# Side-chain swaps in a minibinder against an ArsR family regulator

The target is an ArsR family transcriptional regulator from Chitinophagaceae.

Target sequence: MLNKPSVPTEGNNAPLLQGEELQLRKAHYLLKALDHRLRIDMILFIHDKGSCTVTDIFISFRLVQAVASQHLAILRRANLVHTERQGKNIYYSLNYPRLNQMLHLIGGLS

Starting minibinder: PSPLEYLMAFLDFSRKNPVIGIRLVANRLARGGDDDDDDAAAADDDDDDVAAARRITPAEMPGHLAMLRRYPRRRLGLDQ

Every structure and outcome here comes from a computed prediction of the interface, not from a measurement.

## Step 1: I22L/R28Y/V50Y/L76R

With I22L/R28Y/V50Y/L76R, predicted affinity decreases sharply relative to the starting design, which remains the baseline. In that design, binder Ile22 and Val50 both rest against target Leu24 and His28, binder Arg28 lies along target Gln101 and Leu105, and binder Leu76 grazes target Ile106. The variant cannot be placed reliably, so its contacts are unknown. Tyrosine may be too bulky for the space valine fills, but no swap is tested alone.

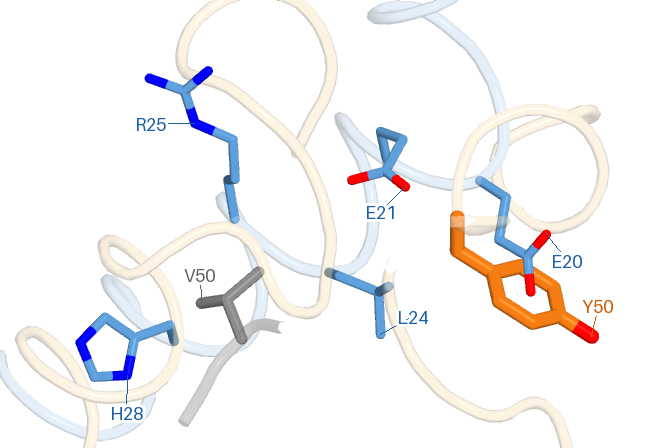
V50Y is overlaid on the baseline pose near target Leu24, Arg25 and His28, with the old side chain gray, the new one orange and target residues blue. Each close-up shows one of several predicted models, with close polar atoms joined by dashes; the description keeps to bonds found in a majority of the models.

## Step 2: P3L/I22L

P3L/I22L is strongly disfavored by the calculation. In the baseline, binder Pro3 meets target Leu103 and binder Ile22 sits against target Leu24 and His28; the variant has no dependable binding mode. I22L is shared with step 1, hinting that the β-branched shape of isoleucine matters beyond its hydrophobicity, although the accompanying swaps could be responsible.

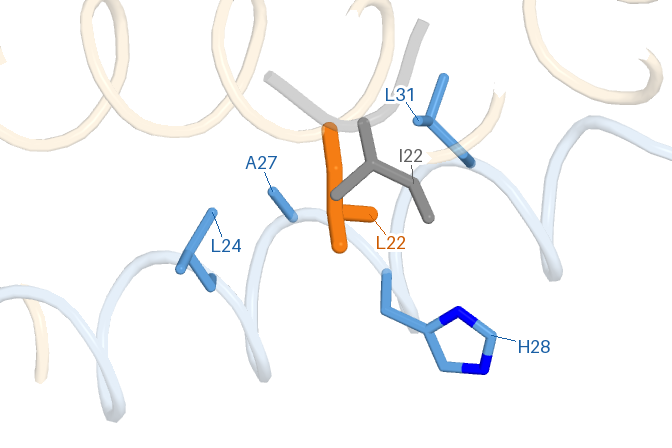
I22L is shown with target Leu24, Ala27, His28 and Leu31.

## Step 3: L29Y/R54V

The L29Y/R54V variant is expected to be a much weaker binder. Binder Leu29 ordinarily fits against target Ala27 and Arg98, while binder Arg54 covers target Leu24 and forms a salt bridge with target Glu21. No trustworthy complex emerges after the swaps. Valine cannot pair with a carboxylate and tyrosine may crowd the leucine's site, so either could contribute.

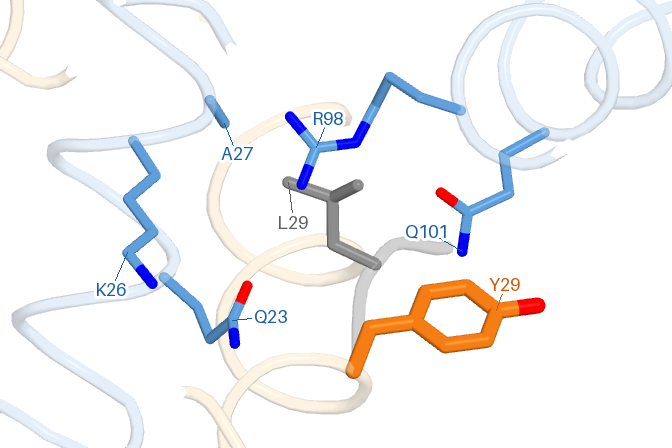
L29Y is superimposed on the baseline pose beside target Lys26, Ala27 and Arg98.

## Step 4: M8R/D49L

With M8R/D49L, predicted affinity increases, and both swaps enter the baseline. Binder Met8 rests on target Ile40, whereas Arg8 sits near target Arg37, a pairing of like charges that does not explain the gain. Binder Asp49 has no stable partner, and Leu49 only brushes target His28.

Elsewhere, salt bridges appear from binder Asp47 to target Arg25 and from binder Arg54 to target Glu20, while binder Leu4 and Val50 lose their respective contacts with target Leu44 and His28. The benefit may therefore be indirect.

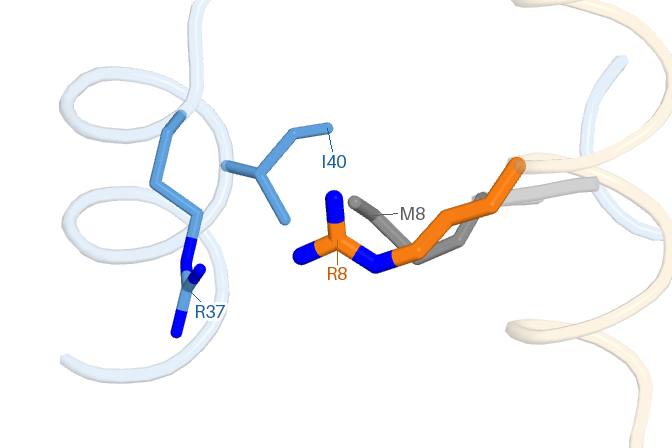
M8R is shown with target Arg37 and Ile40.

## Step 5: L4V/L65R

The calculation disfavors L4V/L65R, and the baseline stands. Binder Leu4 skims target Ile40, whereas Val4 settles against target Leu44. Binder position 65 stays at the fringe, near target Leu109 and now Ser110. Binder Arg8 gains a salt bridge to target Asp41 as binder Arg54 loses its bridge to target Glu20. These mixed changes give no clear reason for the decline.

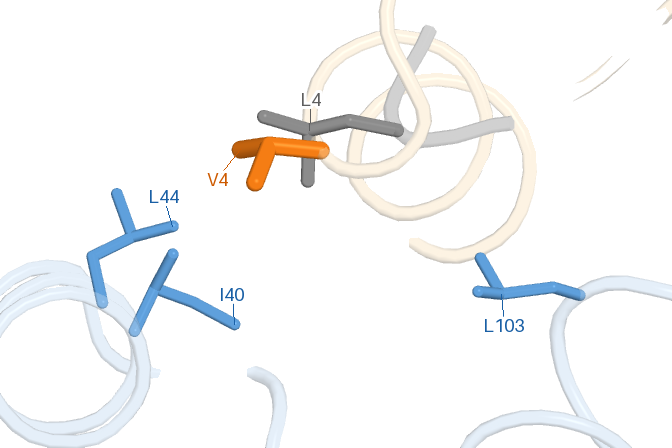
L4V appears among target Ile40, Leu44 and Leu103.

## Step 6: A26N/A42D/D45W/A53V

A26N/A42D/D45W/A53V brings a large decrease in predicted affinity. In the baseline, binder Ala26 nestles against target Leu24, which binder Ala53 also grazes. Binder Ala42 meets target Tyr29, and binder Asp45 has no lasting contact. The variant's placement is uncertain. Putting larger, polar groups where methyl groups meet a leucine and an aromatic ring is a plausible cost.

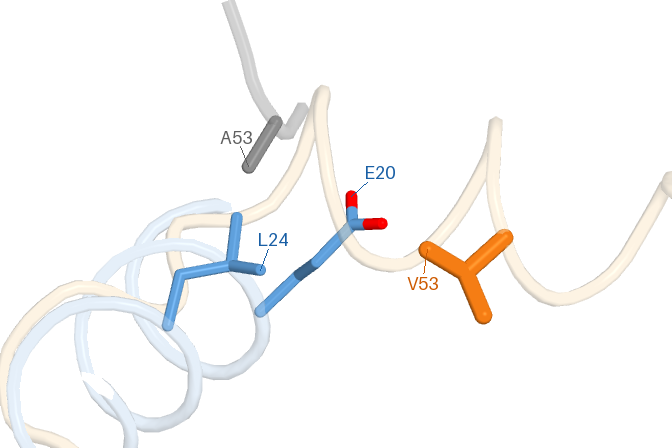
A53V is overlaid on the baseline pose near target Glu20 and Leu24.

## Step 7: A41K/R73V

A41K/R73V is expected to make a far weaker binder. Binder Ala41 and Arg73 only skim target Lys26 and Ser110, respectively, and neither replacement finds a steady partner. The binder shifts: its Asp47 loses the salt bridge to target Arg25, and its Val50 leaves target Leu24 and Arg25. New packing against target Leu34, Leu44 and Leu105 apparently fails to compensate. Even peripheral swaps can reposition a binder.

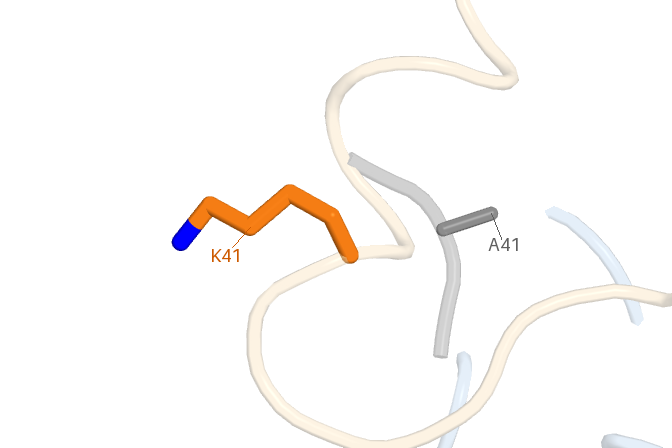
A41K is shown with the old binder laid onto the new pose and no target residue close enough to draw.

## Step 8: S14A/G21D

For S14A/G21D, predicted affinity decreases steeply. Binder Ser14 lies against target Leu31, and binder Gly21 just reaches the same residue. The calculation finds no convincing arrangement for the variant. Replacing glycine with aspartate adds both volume and charge beside a nonpolar side chain, which seems the likelier penalty, though losing the serine hydroxyl may also matter.

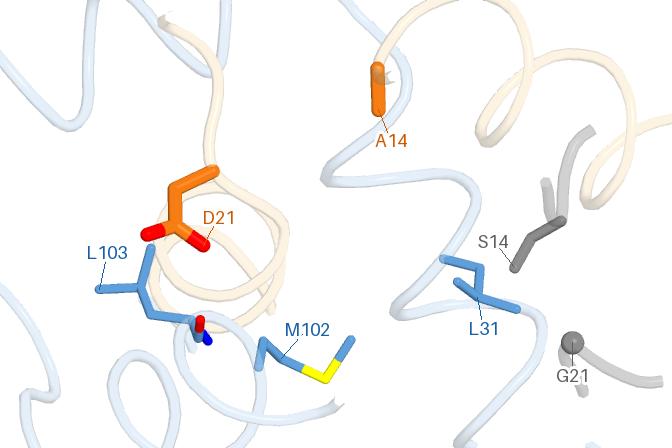
S14A/G21D is superimposed on the baseline pose with target Leu31, Met102 and Leu103.

## Step 9: L24R/D47S/L49I/R54T

L24R/D47S/L49I/R54T is heavily disfavored by the calculation. In the baseline, binder Asp47 pairs with target Arg25, and binder Arg54 pairs with target Glu20 and Glu21 while covering target Leu24. The binder's own Leu24 and Leu49 lightly touch target Leu105 and His28, respectively. The variant's contacts cannot be assigned, but neutral serine and threonine cannot supply those salt bridges, a likely part of the loss.

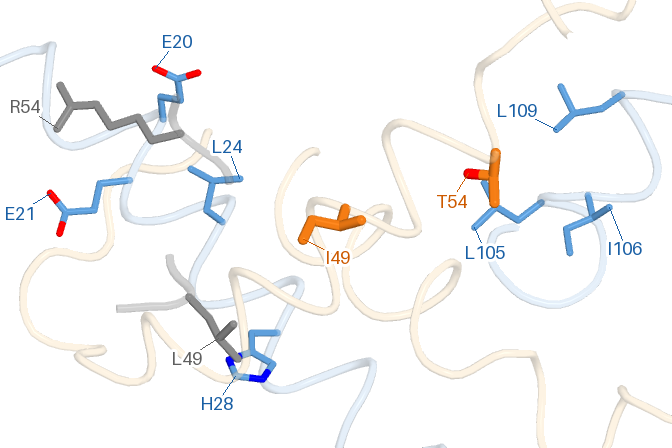
R54T and L49I are overlaid on the baseline pose, with target residues including Glu20, Glu21, Leu24 and His28.

## Step 10: G32A/L68F

G32A/L68F leaves predicted affinity about the same and is not carried forward. Binder position 32 grazes target Gln101 as either glycine or alanine. At binder position 68, phenylalanine rests on target Ile106 where leucine meets target Leu109, perhaps an even trade of nonpolar contacts. The salt bridge from binder Arg54 to target Glu20 disappears without evident net cost.

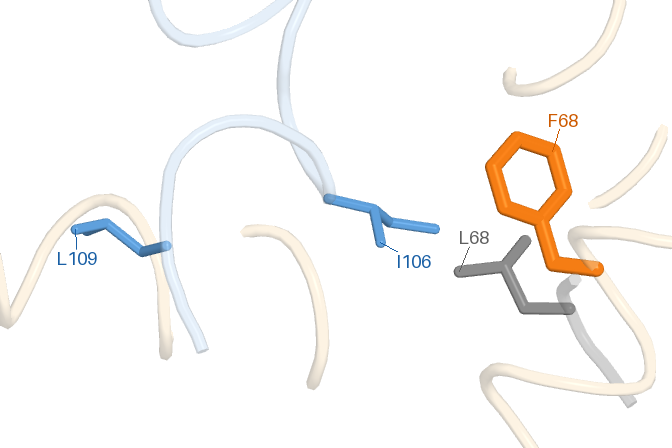
L68F is shown beside target Ile106 and Leu109.

## Step 11: P3R/I22V

The calculation shows no clear preference for P3R/I22V, so the baseline is kept. Binder Arg3 lies more fully against target Leu103 than proline does, and binder Val22 preserves isoleucine's contacts with target Leu24 and His28. Valine is also β-branched, so its tolerance fits the shape preference suggested by the I22L variants, without proving it.

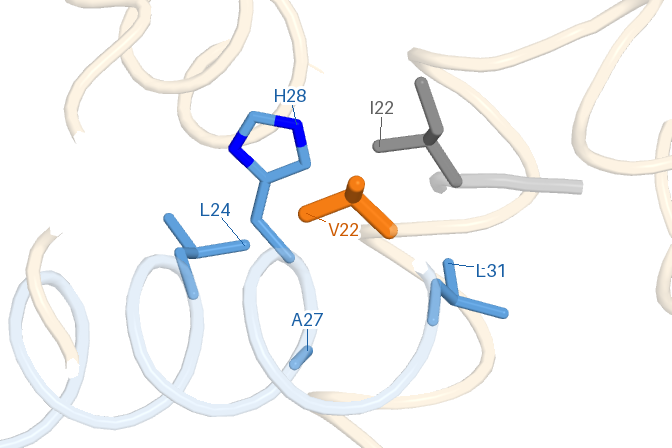
I22V appears with target Leu24, Ala27, His28 and Leu31.

## Step 12: Y6K/R15K/R28A/V50D

With Y6K/R15K/R28A/V50D, the design is expected to bind much more weakly. Binder Lys6 retains tyrosine's contact with target Ile106, but binder Lys15 meets target Asp35 without arginine's salt bridge. Binder Ala28 keeps the contact with target Leu105 and trades packing against target Gln101 for a backbone hydrogen bond.

Binder Asp50 abandons valine's site on target Leu24 and Arg25 to pair with target Lys26. The binder shifts, losing its salt bridges to target Arg25 and Glu20. A charge at the formerly nonpolar position 50 may be pulling this region out of register.

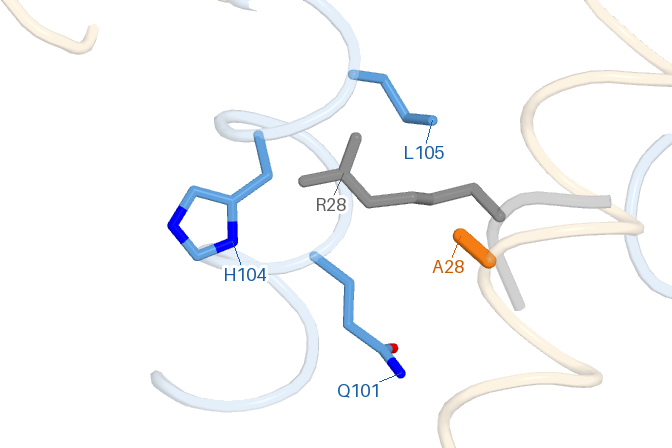
R28A is shown with target Gln101, His104 and Leu105.

## Step 13: R15K/A40D

After R15K/A40D, predicted affinity is essentially unchanged, and neither swap is kept. Binder Lys15 only brushes target Asp35, giving up the salt bridge. Binder Asp40 grazes target Arg77, as alanine does, and also target Asn79, which gains a hydrogen bond from the backbone of binder Asp37. The bridge at position 15 thus seems dispensable or readily offset, making R15K an unlikely sole cause of the loss in step 12.

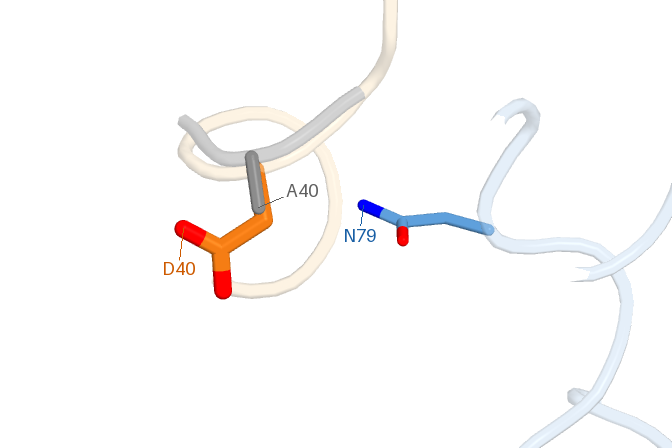
A40D is shown near target Asn79.

## Step 14: R23A/R28Q

R23A/R28Q is favored by the calculation and joins the baseline. Binder Ala23 gives up arginine's salt bridge to target Glu20 and merely skims target Leu24. Binder Gln28 still lies against target Gln101 and Leu105, but adds hydrogen bonding through its own backbone and to the backbone of Gln101.

Binder Leu24 also closes onto target Leu105, and binder Leu11 and Arg15 onto target Asp35, while packing against target Ala27 and Leu109 diminishes. A shorter, neutral amide may suit this partly polar site, although the two swaps are not separated.

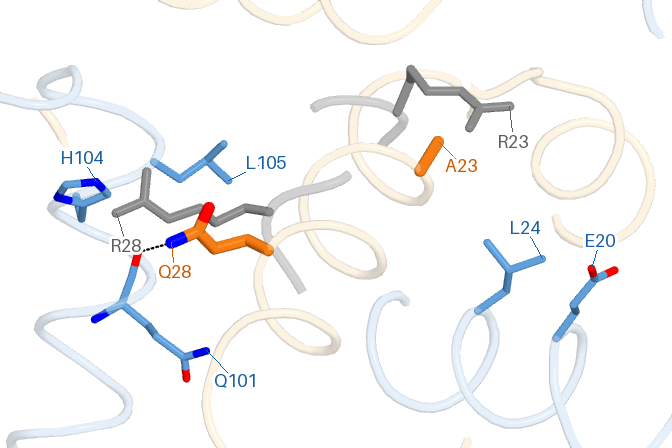
R23A/R28Q appears with target Glu20, Leu24, Gln101 and Leu105.

## Step 15: D45R/L49R

D45R/L49R decreases predicted affinity. In the current baseline, binder Asp45 forms a salt bridge with target Lys32 and a backbone hydrogen bond to target Arg25; Arg45 keeps only a glancing contact with Arg25. Binder Arg49 loses leucine's light touch on target His28. This stretch of the target is basic, so added positive charge is probably a poor match.

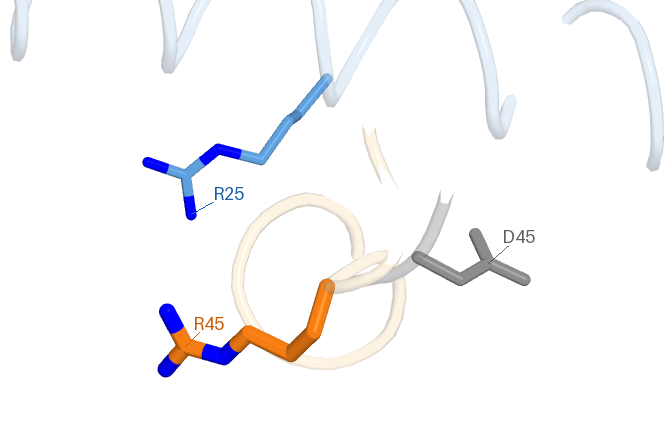
D45R is shown near target Arg25, with the old binder laid onto the new pose.

## Step 16: L4V/D36G/L65R/P72I

The L4V/D36G/L65R/P72I variant is expected to be a stronger binder and becomes the baseline. Binder Val4 maintains the contact with target Leu44, and binder Arg65, like leucine, just reaches target Leu105. Binder Gly36 loses aspartate's backbone hydrogen bond to target Asn79, while binder Ile72 sits against target Ile106, which proline only grazes. Binder Leu29 gains contact with target Lys26 and Ala27, though binder Leu68 leaves target Ile106 and hydrogen bonds to the backbone of target Gln101 and Leu105 lapse.

Since L4V/L65R is disfavored in step 5, the gain may come from a more flexible loop or from isoleucine's nonpolar surface. The baseline has changed in between, however, so this inference is tentative.

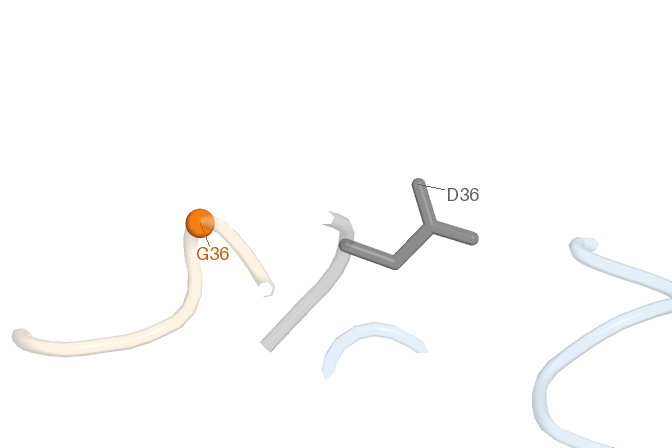
D36G is shown with the old binder laid onto the new pose and no target residue within drawing range.

## Step 17: L11W/D35Y/V50Q/R69L

For L11W/D35Y/V50Q/R69L, predicted affinity decreases greatly. In the baseline, binder Leu11 fits against target Leu34 and Asp35, and the binder's own Asp35 pairs with target Lys26 and Arg98. Binder Val50 covers target Leu24 and Arg25, while binder Arg69 has no regular partner. The variant yields no reliable complex. Extra bulk at position 11, lost charge at 35 and added polarity at 50 are all plausible causes.

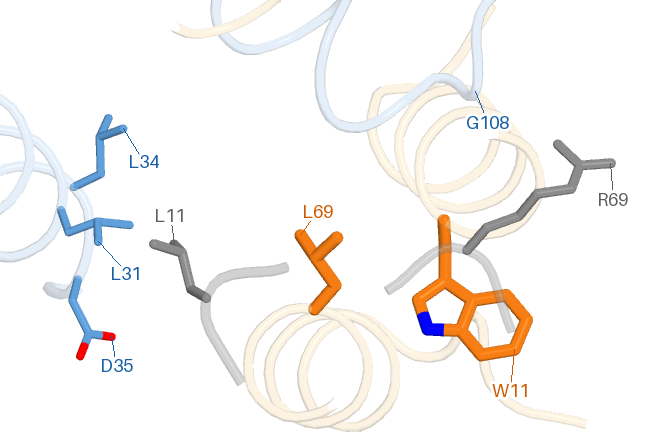
L11W and R69L are overlaid on the baseline pose with target Leu31, Leu34, Asp35 and Gly108.

## The resulting design: L4V/M8R/R23A/R28Q/D36G/D49L/L65R/P72I

The best design combines the swaps from steps 4, 14 and 16. It is expected to be a much stronger binder than the starting design, and its interface is predicted with confidence.

Final sequence: PSPVEYLRAFLDFSRKNPVIGIALVANQLARGGDDGDDDAAAADDDDDLVAAARRITPAEMPGHRAMLRRYIRRRLGLDQ

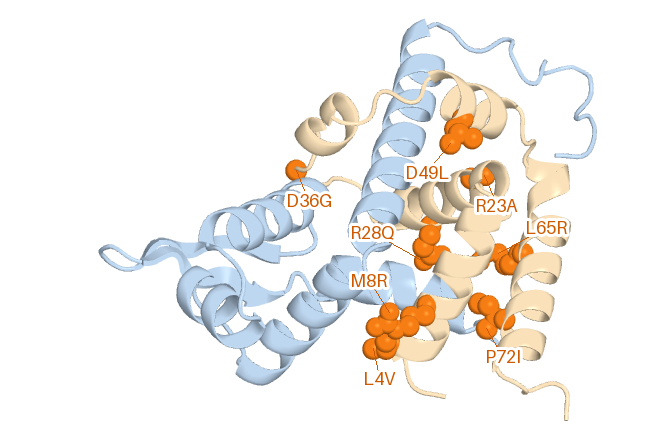
The whole final complex is shown with the target pale blue, the binder pale orange and the side chains that differ from the start as orange spheres.

## What this target wants from a binder

The predictions favor a largely nonpolar core supplied by the binder's first two helices. Binder Tyr6, Leu7, Phe10, Leu11 and Val25 together cover target Leu31, Leu34, Met102, Leu105 and Ile106, with binder Ile72 adding contact at Ile106. Along target Leu24, Ala27 and His28, the favored designs carry a β-branched residue at binder position 22, alanine at 26, leucine at 29 and valine at 50. Small residues at binder positions 14 and 21 accommodate target Leu31, and glutamine at 28 fits beside target Gln101 and Leu105.

Around this core, the predictions favor acidic side chains facing the target's basic ones. In the final model, binder Asp35 pairs with target Lys26 and Arg98, binder Asp44 with target Arg25 and Lys32, and binder Asp47 with target Arg25. Binder Arg8 and Arg15 pair with target Asp41 and Asp35, respectively, although the latter bridge appears expendable, as do those to target Glu20.

The calculation tends to disfavor variants that add bulk or polarity to the close nonpolar contacts, remove the acidic partners, or bring positive charge toward target Arg25 and Lys32. Because every step combines swaps, these preferences for individual positions remain inferences.